# Fitting a nanobody to RsfS

How does a small protein grip a surface that mixes oily side chains, acidic groups and exposed backbone? Nonpolar patches need partners of matching shape, while polar atoms that give up water need hydrogen bonds in return. This site on the ribosomal silencing factor RsfS, from Candidatus Kinetoplastibacterium, poses both problems to a nanobody.

Target sequence: MCIDKLQQNIIEILEDLKSQDIVILDTKSNTILFDKMIITTSSSNRHGRAIATNLYKTKNKLNKSIKIEGVENGDWIIVDLEDIVVHIMQKDYRDLYDLESLWNK

Starting nanobody: QVQLVESGGALVQPGGSLRLSCAASGFTLDDAVIRWYRQAPGKEREWVAGMLIISGLISYEDSVKGRFTISRDDARNTVYLQMNSLKPEDTAVYYCNVTKYEEYWGQGTQVTVSS

In silico complex, binder last:
């Protein structure tokens, strides 16, 4: 599956589950570990876990190895889909960590 | 209590190298976001480099890319900024910033690049 199709599938899941403020960053020039990072806002740690679970359940459709790490009791969840890494964060935690600033705006 | 202590700032000639250290105590860096900033006299503080520990993501401001390297030593709970090919325009106070549950700042360490 090409990275654009993978991205589209991820975005559809995030939108279907009503996550907020989806941002996509091209990280090819900044790291060798993955090509894109997606950041989205969850309304609660339960909502974030539901998003992560749904991404995991699609691993066969996406043909990817999926790894999930919970940070800060589910207030920040990282879903590693090899070429794309998804950050699911509650608003306060997203504002605090400000991951977008790591790409110089 | 949580503390960040920077060290390694010095006076060095152009073309020289320095390694800055940022030692953390009172928490582990395992899930932290690390940023190095610098502030030259009369200028605004600017971002230099960052590391998202859990994913291994590292990025640099364009003017330091290829010359500066951020790294960490988990056993010492310390982050480093290796600075090579130093130029007079790198003269600044360098600050370590760590975010984990809260935002923490070190006191700063002075780097001066002058002949």
């Amino acid at each position: 599956m090409c990275i654009d199709k993978l991205q589209q599938n991820i975005i559809e899941i995030l939108e279907d589950l009503k996550s907020q403020d989806i941002v996509i960053l091209d990280t090819k020039s900044n790291t060798i570990l993955f090509d894109k990072m997606i950041i989205t806002t969850s309304s609660s740690n339960r909502h974030g876990r539901a998003i992560a679970t749904n991404l995991y359940k699609t691993k066969n459709k996406l043909n990817k190895s999926i790894k999930i790490e919970g940070v800060e009791n589910g207030d920040w969840i990282i879903v590693d889909l090899e070429d794309i890494v998804v950050h699911i964060m509650q608003k306060d935690y997203r504002d605090l960590y400000d991951l977008e600033s790591l790409w110089n705006k | 209590q949580v503390q960040l202590v920077e060290s390694g700032g010095a006076l060095v000639q152009p073309g020289g190298s320095l390694r800055l250290s940022c030692a953390a105590s009172g928490f582990t860096l395992d899930d932290a976001v690390i940023r190095w900033y610098r502030q030259a006299p009369g200028k605004e503080r600017e971002w230099v480099a960052g590391m998202l520990i859990i994913s291994g993501l590292i990025s640099y401001e364009d003017s330091v890319k290829g010359r500066f390297t951020i790294s960490r030593d988990d056993a010492r709970n310390t982050v480093y900024l290796q600075m090579n090919s130093l130029k007079p325009e790198d003269t600044a106070v360098y600050y370590c910033n760590v975010t984990k549950y809260e935002e923490y700042w070190g006191q700063g360490t002075q780097v001066t690049v002058s002949s």

All structures here are computed, as is every judgement of whether binding rises, falls or holds; nothing is measured. Numbering runs sequentially along each chain, without an antibody scheme. Each round makes substitutions in the baseline, the best nanobody so far, and compares the variant with it.

At the start, the nanobody's CDR2 loop lies against nonpolar residues such as the target's F34, W76 and W103. CDR1 and CDR3 meet the helical stretch around the target's Y97.

## CDR2 and the nonpolar patch

Does predicted binding survive G50A+L57R intact? No, it weakens sharply, and the variant has no reliable placement on the target. In the baseline, the nanobody's G50 only grazes the target's L102, while its L57 rests against the target's T31, F34, M37 and W103. Arginine would bring a charge into that largely oily patch, and alanine adds a methyl group where room may be scarce. Either could be responsible.

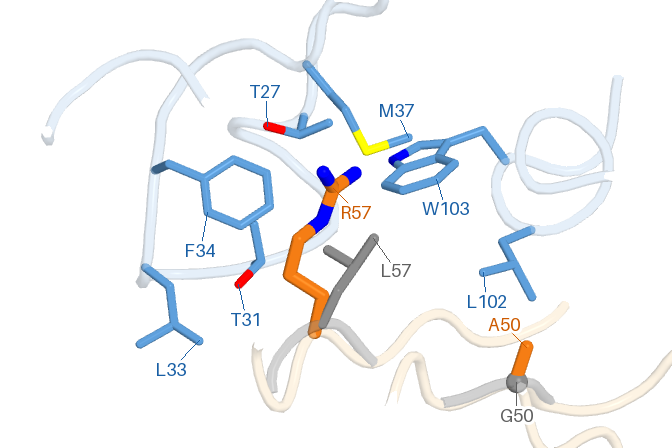
L57R and G50A, laid onto the earlier design's pose near the target's F34, M37, L102 and W103, with old side chains gray, new ones orange and target residues blue. Only one of the repeated predictions is pictured each time, with dashes for its possible hydrogen bonds; the text counts only contacts that most of the models share.

Is it true that V33P+L57F and the baseline are predicted to bind about equally? It is false: the variant fares far worse, with no dependable pose. The nanobody's V33, in CDR1, normally sits against the target's Y97 and L102. Proline there restricts the backbone and removes its NH. Phenylalanine keeps position 57 nonpolar, but its rigid ring may not fit where leucine does.

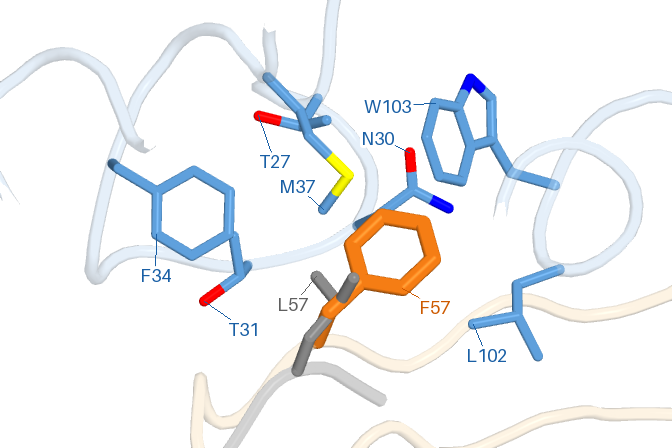
L57F beside the target's T31, F34, M37 and W103.

Is L57M+Y101P expected to be a poorer binder than the baseline? Yes, a much poorer one, whose position on the target is unresolved. Methionine is a mild replacement for leucine in the nonpolar patch. In CDR3, however, Y101 leans on the target's E72 and uses its backbone to hydrogen-bond with the target's Y97. Proline could upset that backbone arrangement, which makes it the likelier culprit.

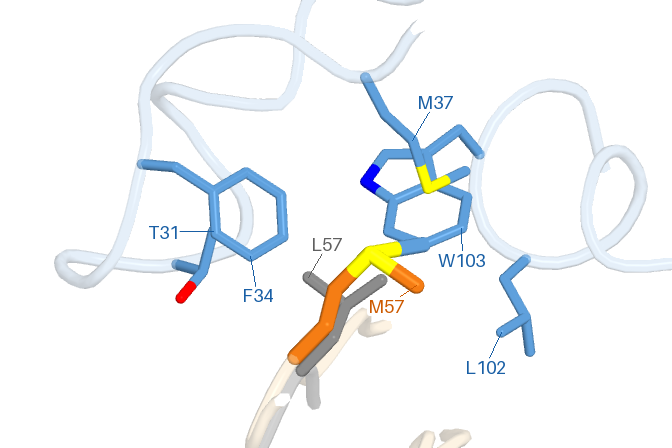
L57M among the target's T31, F34, M37 and W103.

## The helical face around Y97

With V33A+T99A+Y101S, does computed binding drop? Yes, it drops steeply, and no trustworthy complex emerges. All three nanobody positions meet the target's Y97 in the baseline, and T99 also touches the target's L96. Shrinking them together probably leaves too little surface against this helix, although the loss cannot be pinned on one substitution.

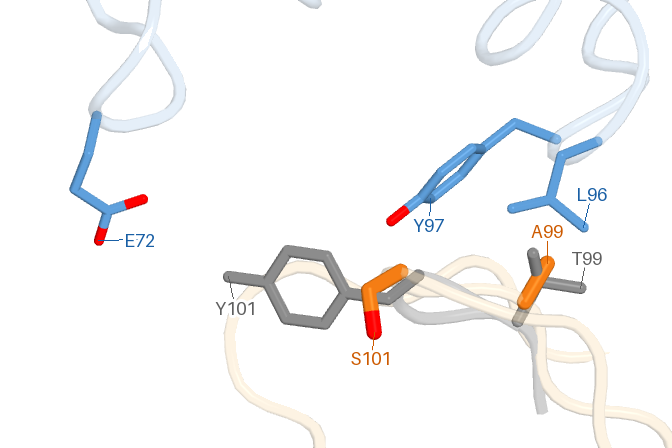
Y101S and T99A near the target's E72, L96 and Y97.

Does modelled binding come through R35Y+Y101H unharmed? No, it weakens greatly, leaving no credible pose. The nanobody's R35, in CDR1, hydrogen-bonds to the backbone of the target's Y97 and D98 and to its S101, while lying against its L102. Arginine offers several donors at the end of a flexible arm, a pattern tyrosine cannot reproduce. That is a plausible cause, though the smaller, more polar ring at position 101 may contribute.

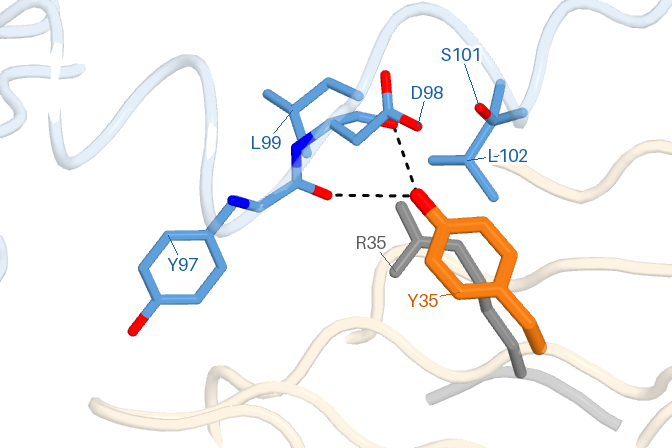
R35Y beside the target's Y97, D98, S101 and L102.

Would it be true to call L52S+T99H and the baseline about equal in predicted binding? No, the variant is far worse and cannot be placed with confidence. The nanobody's L52 covers the target's W76 and L99, nonpolar surfaces that small, polar serine would serve poorly. Meanwhile, histidine may crowd the space that the compact T99 occupies beside the target's L96 and Y97.

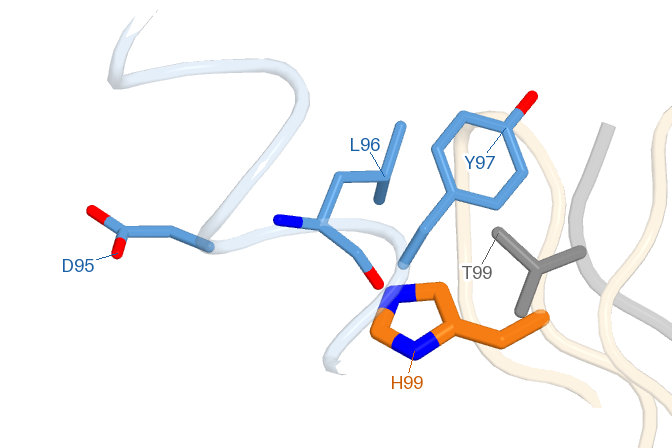
T99H next to the target's D95, L96 and Y97.

## Where CDR2 meets strands and loops

Is I54L+L57M+I58F a poorer binder in the model? No, it is roughly equivalent, and the baseline stays. L54 keeps isoleucine's contact with the target's I78 but loses E69. M57 keeps the target's M37 and W103, trading T31 and F34 for N30 and L102. F58 forms backbone hydrogen bonds with the target's N30, which I58 only brushes, while the nanobody's Y101 leaves the target's E72.

Gains and losses seem to cancel. Since methionine is tolerated at 57 here, suspicion in the earlier L57M+Y101P pair falls more heavily on proline.

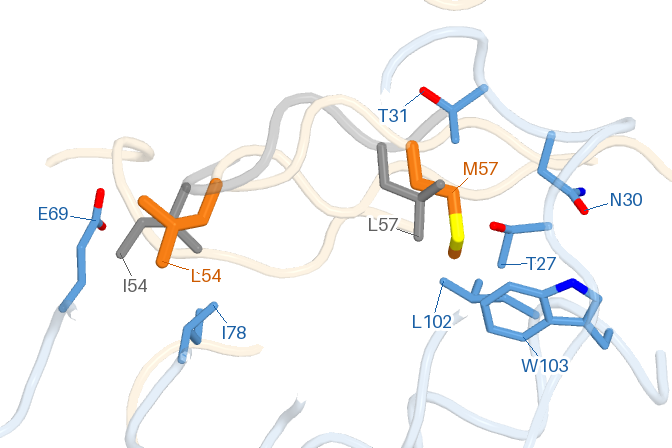
L57M and I54L with the target's N30, E69, I78, L102 and W103.

Does V33I+R35F+L52F make predicted binding fall? Yes, by a wide margin, and no convincing pose remains. Phenylalanine at 35 has no side-chain donors to replace arginine's bonds to the target's helical stretch. The other substitutions add bulk, at 33 against the target's Y97 and L102, and at 52 against its W76 and L99. Lost hydrogen bonds and crowding are both possible explanations.

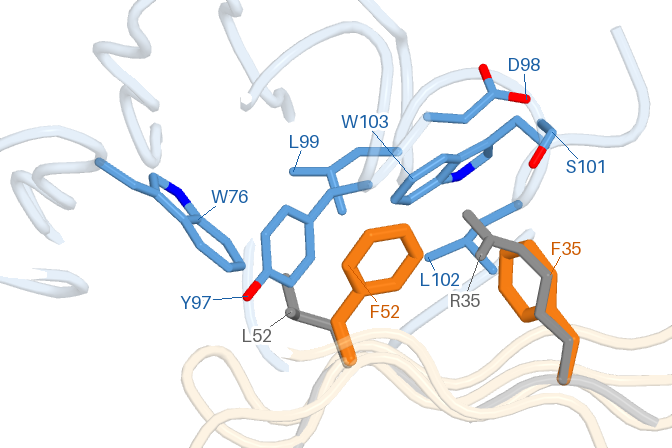
R35F and L52F, laid onto the earlier design's pose near the target's W76, Y97, D98, L99 and S101.

Does computed binding survive S59G+T99S+E102D intact? No, it weakens. Glycine lacks the hydroxyl with which the nanobody's S59 bonds to the backbone of the target's L102. S99, a methyl group short of threonine, keeps the target's Y97 but loses L96. The nanobody's position 102 hardly meets the target with either acid. Its D31 also ends up near the target's E72, so repulsion may add to the lost contacts. None of these substitutions is kept.

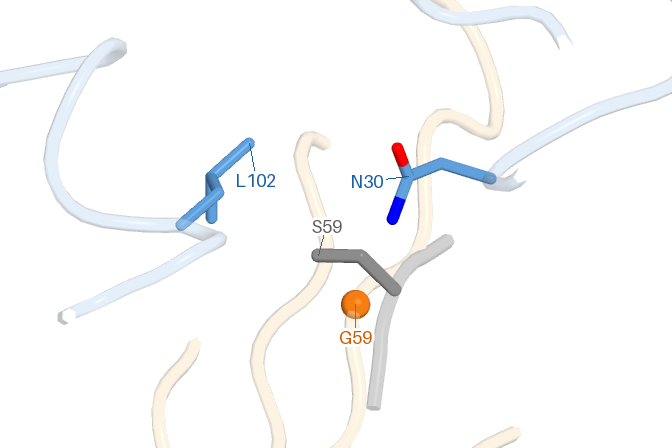
S59G near the target's N30 and L102.

## The margins of the site

Is it true that D31K+L57V roughly matches the baseline in predicted binding? It is false: the variant binds better in the model and becomes the baseline. In CDR1, D31 rests on the target's V71, whereas K31 reaches the target's W76, lying against it and hydrogen-bonding to its backbone. Lysine supplies a long nonpolar stem and a donor tip, and its charge may suit a region containing the target's E69 and E72.

The smaller V57 holds the target's F34 and W103 and picks up N30, giving up T31 and M37. The nanobody's R35 also loses its contact with the target's L102, and its Y101 leaves E72. Lysine offers the more obvious explanation for the gain, but the pair is only tested together.

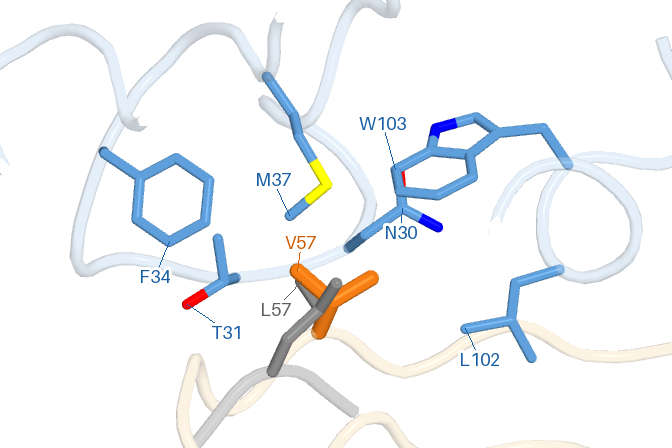
L57V among the target's N30, T31, F34, M37 and W103.

Is K31V+G50W+M51I predicted to be a poorer binder than this baseline? Yes, far poorer, with no reliable binding position. Valine has neither lysine's reach nor its donor for the backbone of the target's W76. The nanobody's G50 and M51 both just skim the target's L102. Light contact need not mean spare room, and tryptophan in place of glycine could easily obstruct the fit.

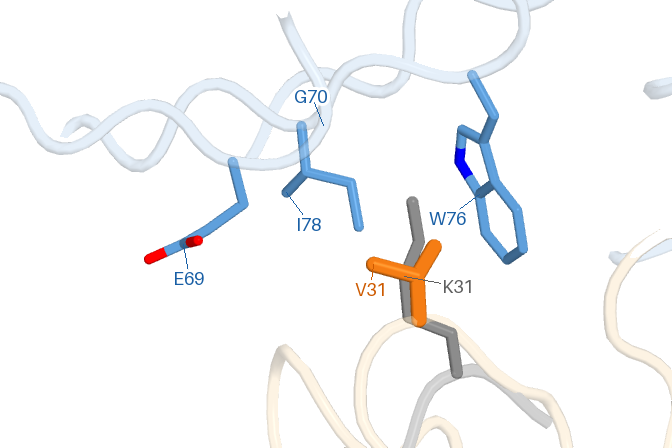
K31V near the target's E69, G70, W76 and I78.

With G56N+I58K+Y101D, does modelled binding drop? No, it climbs, and all three substitutions enter the baseline. G56 has only fleeting contact with the target's N30 and T31, whereas N56 makes a backbone hydrogen bond to T31 and touches L33. The neighbouring V57 also gains the target's T31. K58 preserves the backbone bonds to the target's N30 that I58 makes in this baseline.

D101 gives up tyrosine's contact, now with the target's Y93, yet keeps the backbone bond to Y97. An aromatic ring is thus dispensable at 101 in this setting. The improvement may come from closer seating of CDR2 against the target's loop.

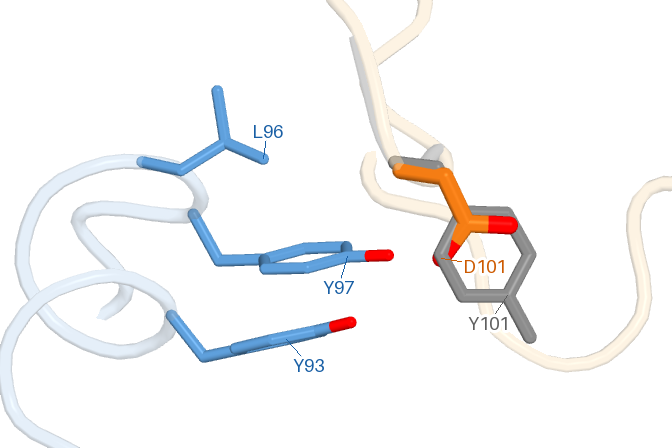
Y101D beside the target's Y93, L96 and Y97.

Does predicted binding hold up under I53T+S55L+E103K? Yes, and it improves, so this variant takes over as the baseline. S55 touches the target's F34, while the larger L55 reaches both F34 and V85, a natural match of nonpolar groups. In CDR3, K103 lies against the target's L96, where glutamate has no lasting contact. Position 53 makes no steady contact before or after, and V57 lets go of the target's N30. Added packing at 55 and 103 probably explains the gain.

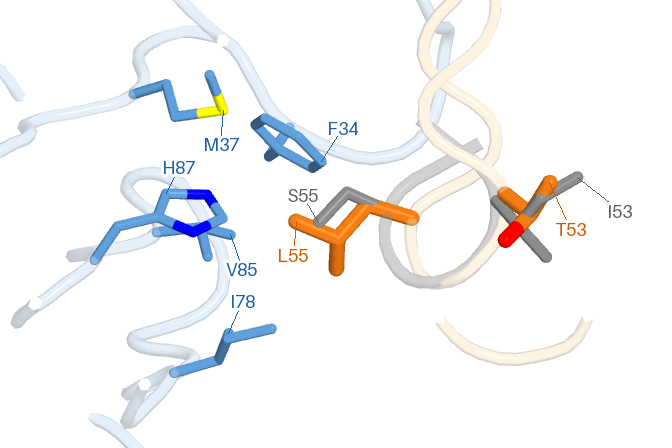
S55L and I53T with the target's F34, M37, I78, V85 and H87.

## Around the target's L102

Is it true that K31S+N56S+S59R and the baseline are expected to bind about equally? It is false: the variant does worse and is set aside. S31 loses lysine's hydrogen bond and its packing on the target's W76 and, in this baseline, I78. S56 loses the bond to the target's T31. The nanobody's K58 also drops a backbone bond to the target's N30, and its I54 leaves E69.

R59 keeps serine's bond to the target's L102 and adds contact with W103, while the nanobody's R35 and L52 gain the target's L102 and M37, respectively. Those additions apparently fail to repay the losses.

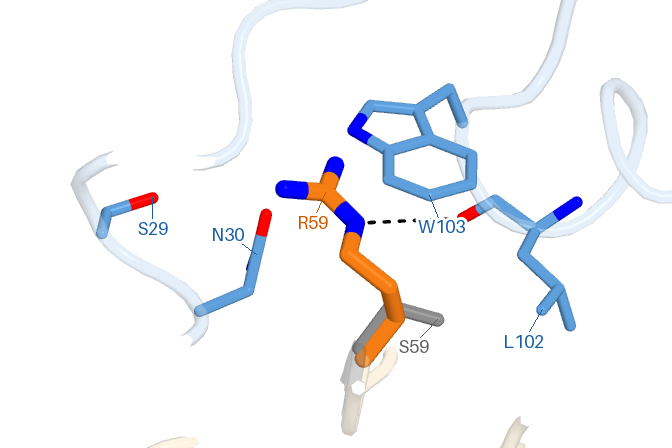
S59R near the target's S29, N30, L102 and W103.

Is G50V+K103V a poorer binder by prediction? Yes, it is poorer, and the baseline stands. V50 presses on the target's L102, which glycine only grazes, and V103 largely loses lysine's contact with the target's L96. The nanobody's L55 gains the target's I78, but its R35 loses the bond to D98, its N56 the bond to T31, and its V57 the contact with W103. Bulk at 50 may nudge the partners out of register, which would also fit the alanine and tryptophan variants.

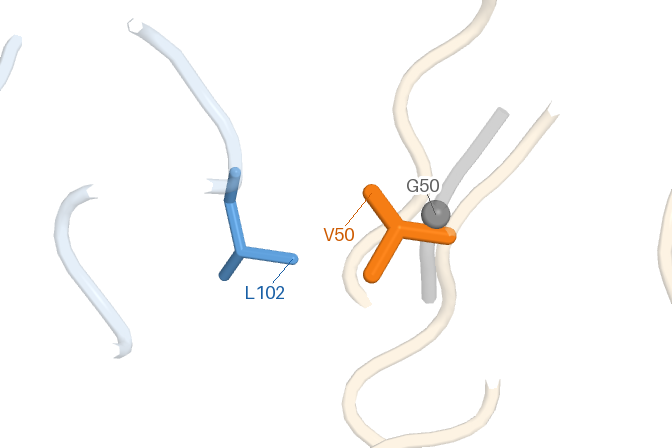
G50V beside the target's L102.

Does R35Y+S59W+K100Y lower computed binding? Yes, drastically, so these substitutions are discarded. Y35 touches the target's L102 but makes none of arginine's hydrogen bonds. W59 spreads over the target's N30, L102 and W103, at the cost of serine's bond to the L102 backbone. Y100 gains a backbone bond to the target's Y97, which K100 scarcely meets, while D101 loses its own.

Elsewhere, the nanobody's W47 gains the target's L102 and its K103 bonds to the L96 backbone, but its N56 and V57 lose T31 and W103, respectively. Extra aromatic surface seems a poor exchange for well-placed hydrogen bonds.

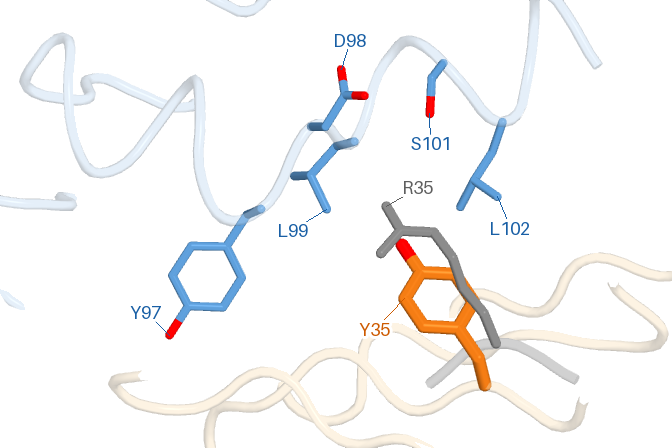
R35Y with the target's Y97, D98, L99, S101 and L102.

## What the site asks of a binder

The best design overall carries D31K+I53T+S55L+G56N+L57V+I58K+Y101D+E103K. It is predicted to bind far better than the starting nanobody, with a confidently modelled interface.

Final nanobody: QVQLVESGGALVQPGGSLRLSCAASGFTLDKAVIRWYRQAPGKEREWVAGMLTILNVKSYEDSVKGRFTISRDDARNTVYLQMNSLKPEDTAVYYCNVTKDEKYWGQGTQVTVSS

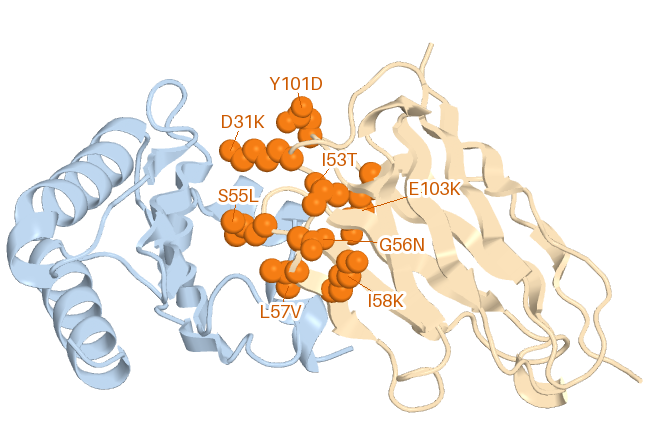
The whole final complex, with the target pale blue, the nanobody pale orange and side chains that differ from the start as orange spheres.

The predictions favor medium-sized aliphatic side chains across CDR2: L52 on the target's W76 and L99, I54 on E69 and I78, L55 on F34 and V85, and V57 on T31, F34 and W103. Against the target's helix, they favor compact V33 and T99 at Y97, with the long K103 reaching L96.

They also favor hydrogen bonds to the target's backbone: from the nanobody's K31 to W76, its R35 to Y97 and D98, and its S59 to L102. The nanobody's own backbone at 56, 58 and 101 engages the target's T31, N30 and Y97, with side-chain identity apparently more flexible at 58 and 101.

The changes to avoid, on these predictions, are aromatic replacements for R35, anything larger than glycine at 50, short side chains at 31, arginine or phenylalanine at 57, and proline at 33 or 101. Because every substitution is tested alongside others, these preferences remain inferences from combinations.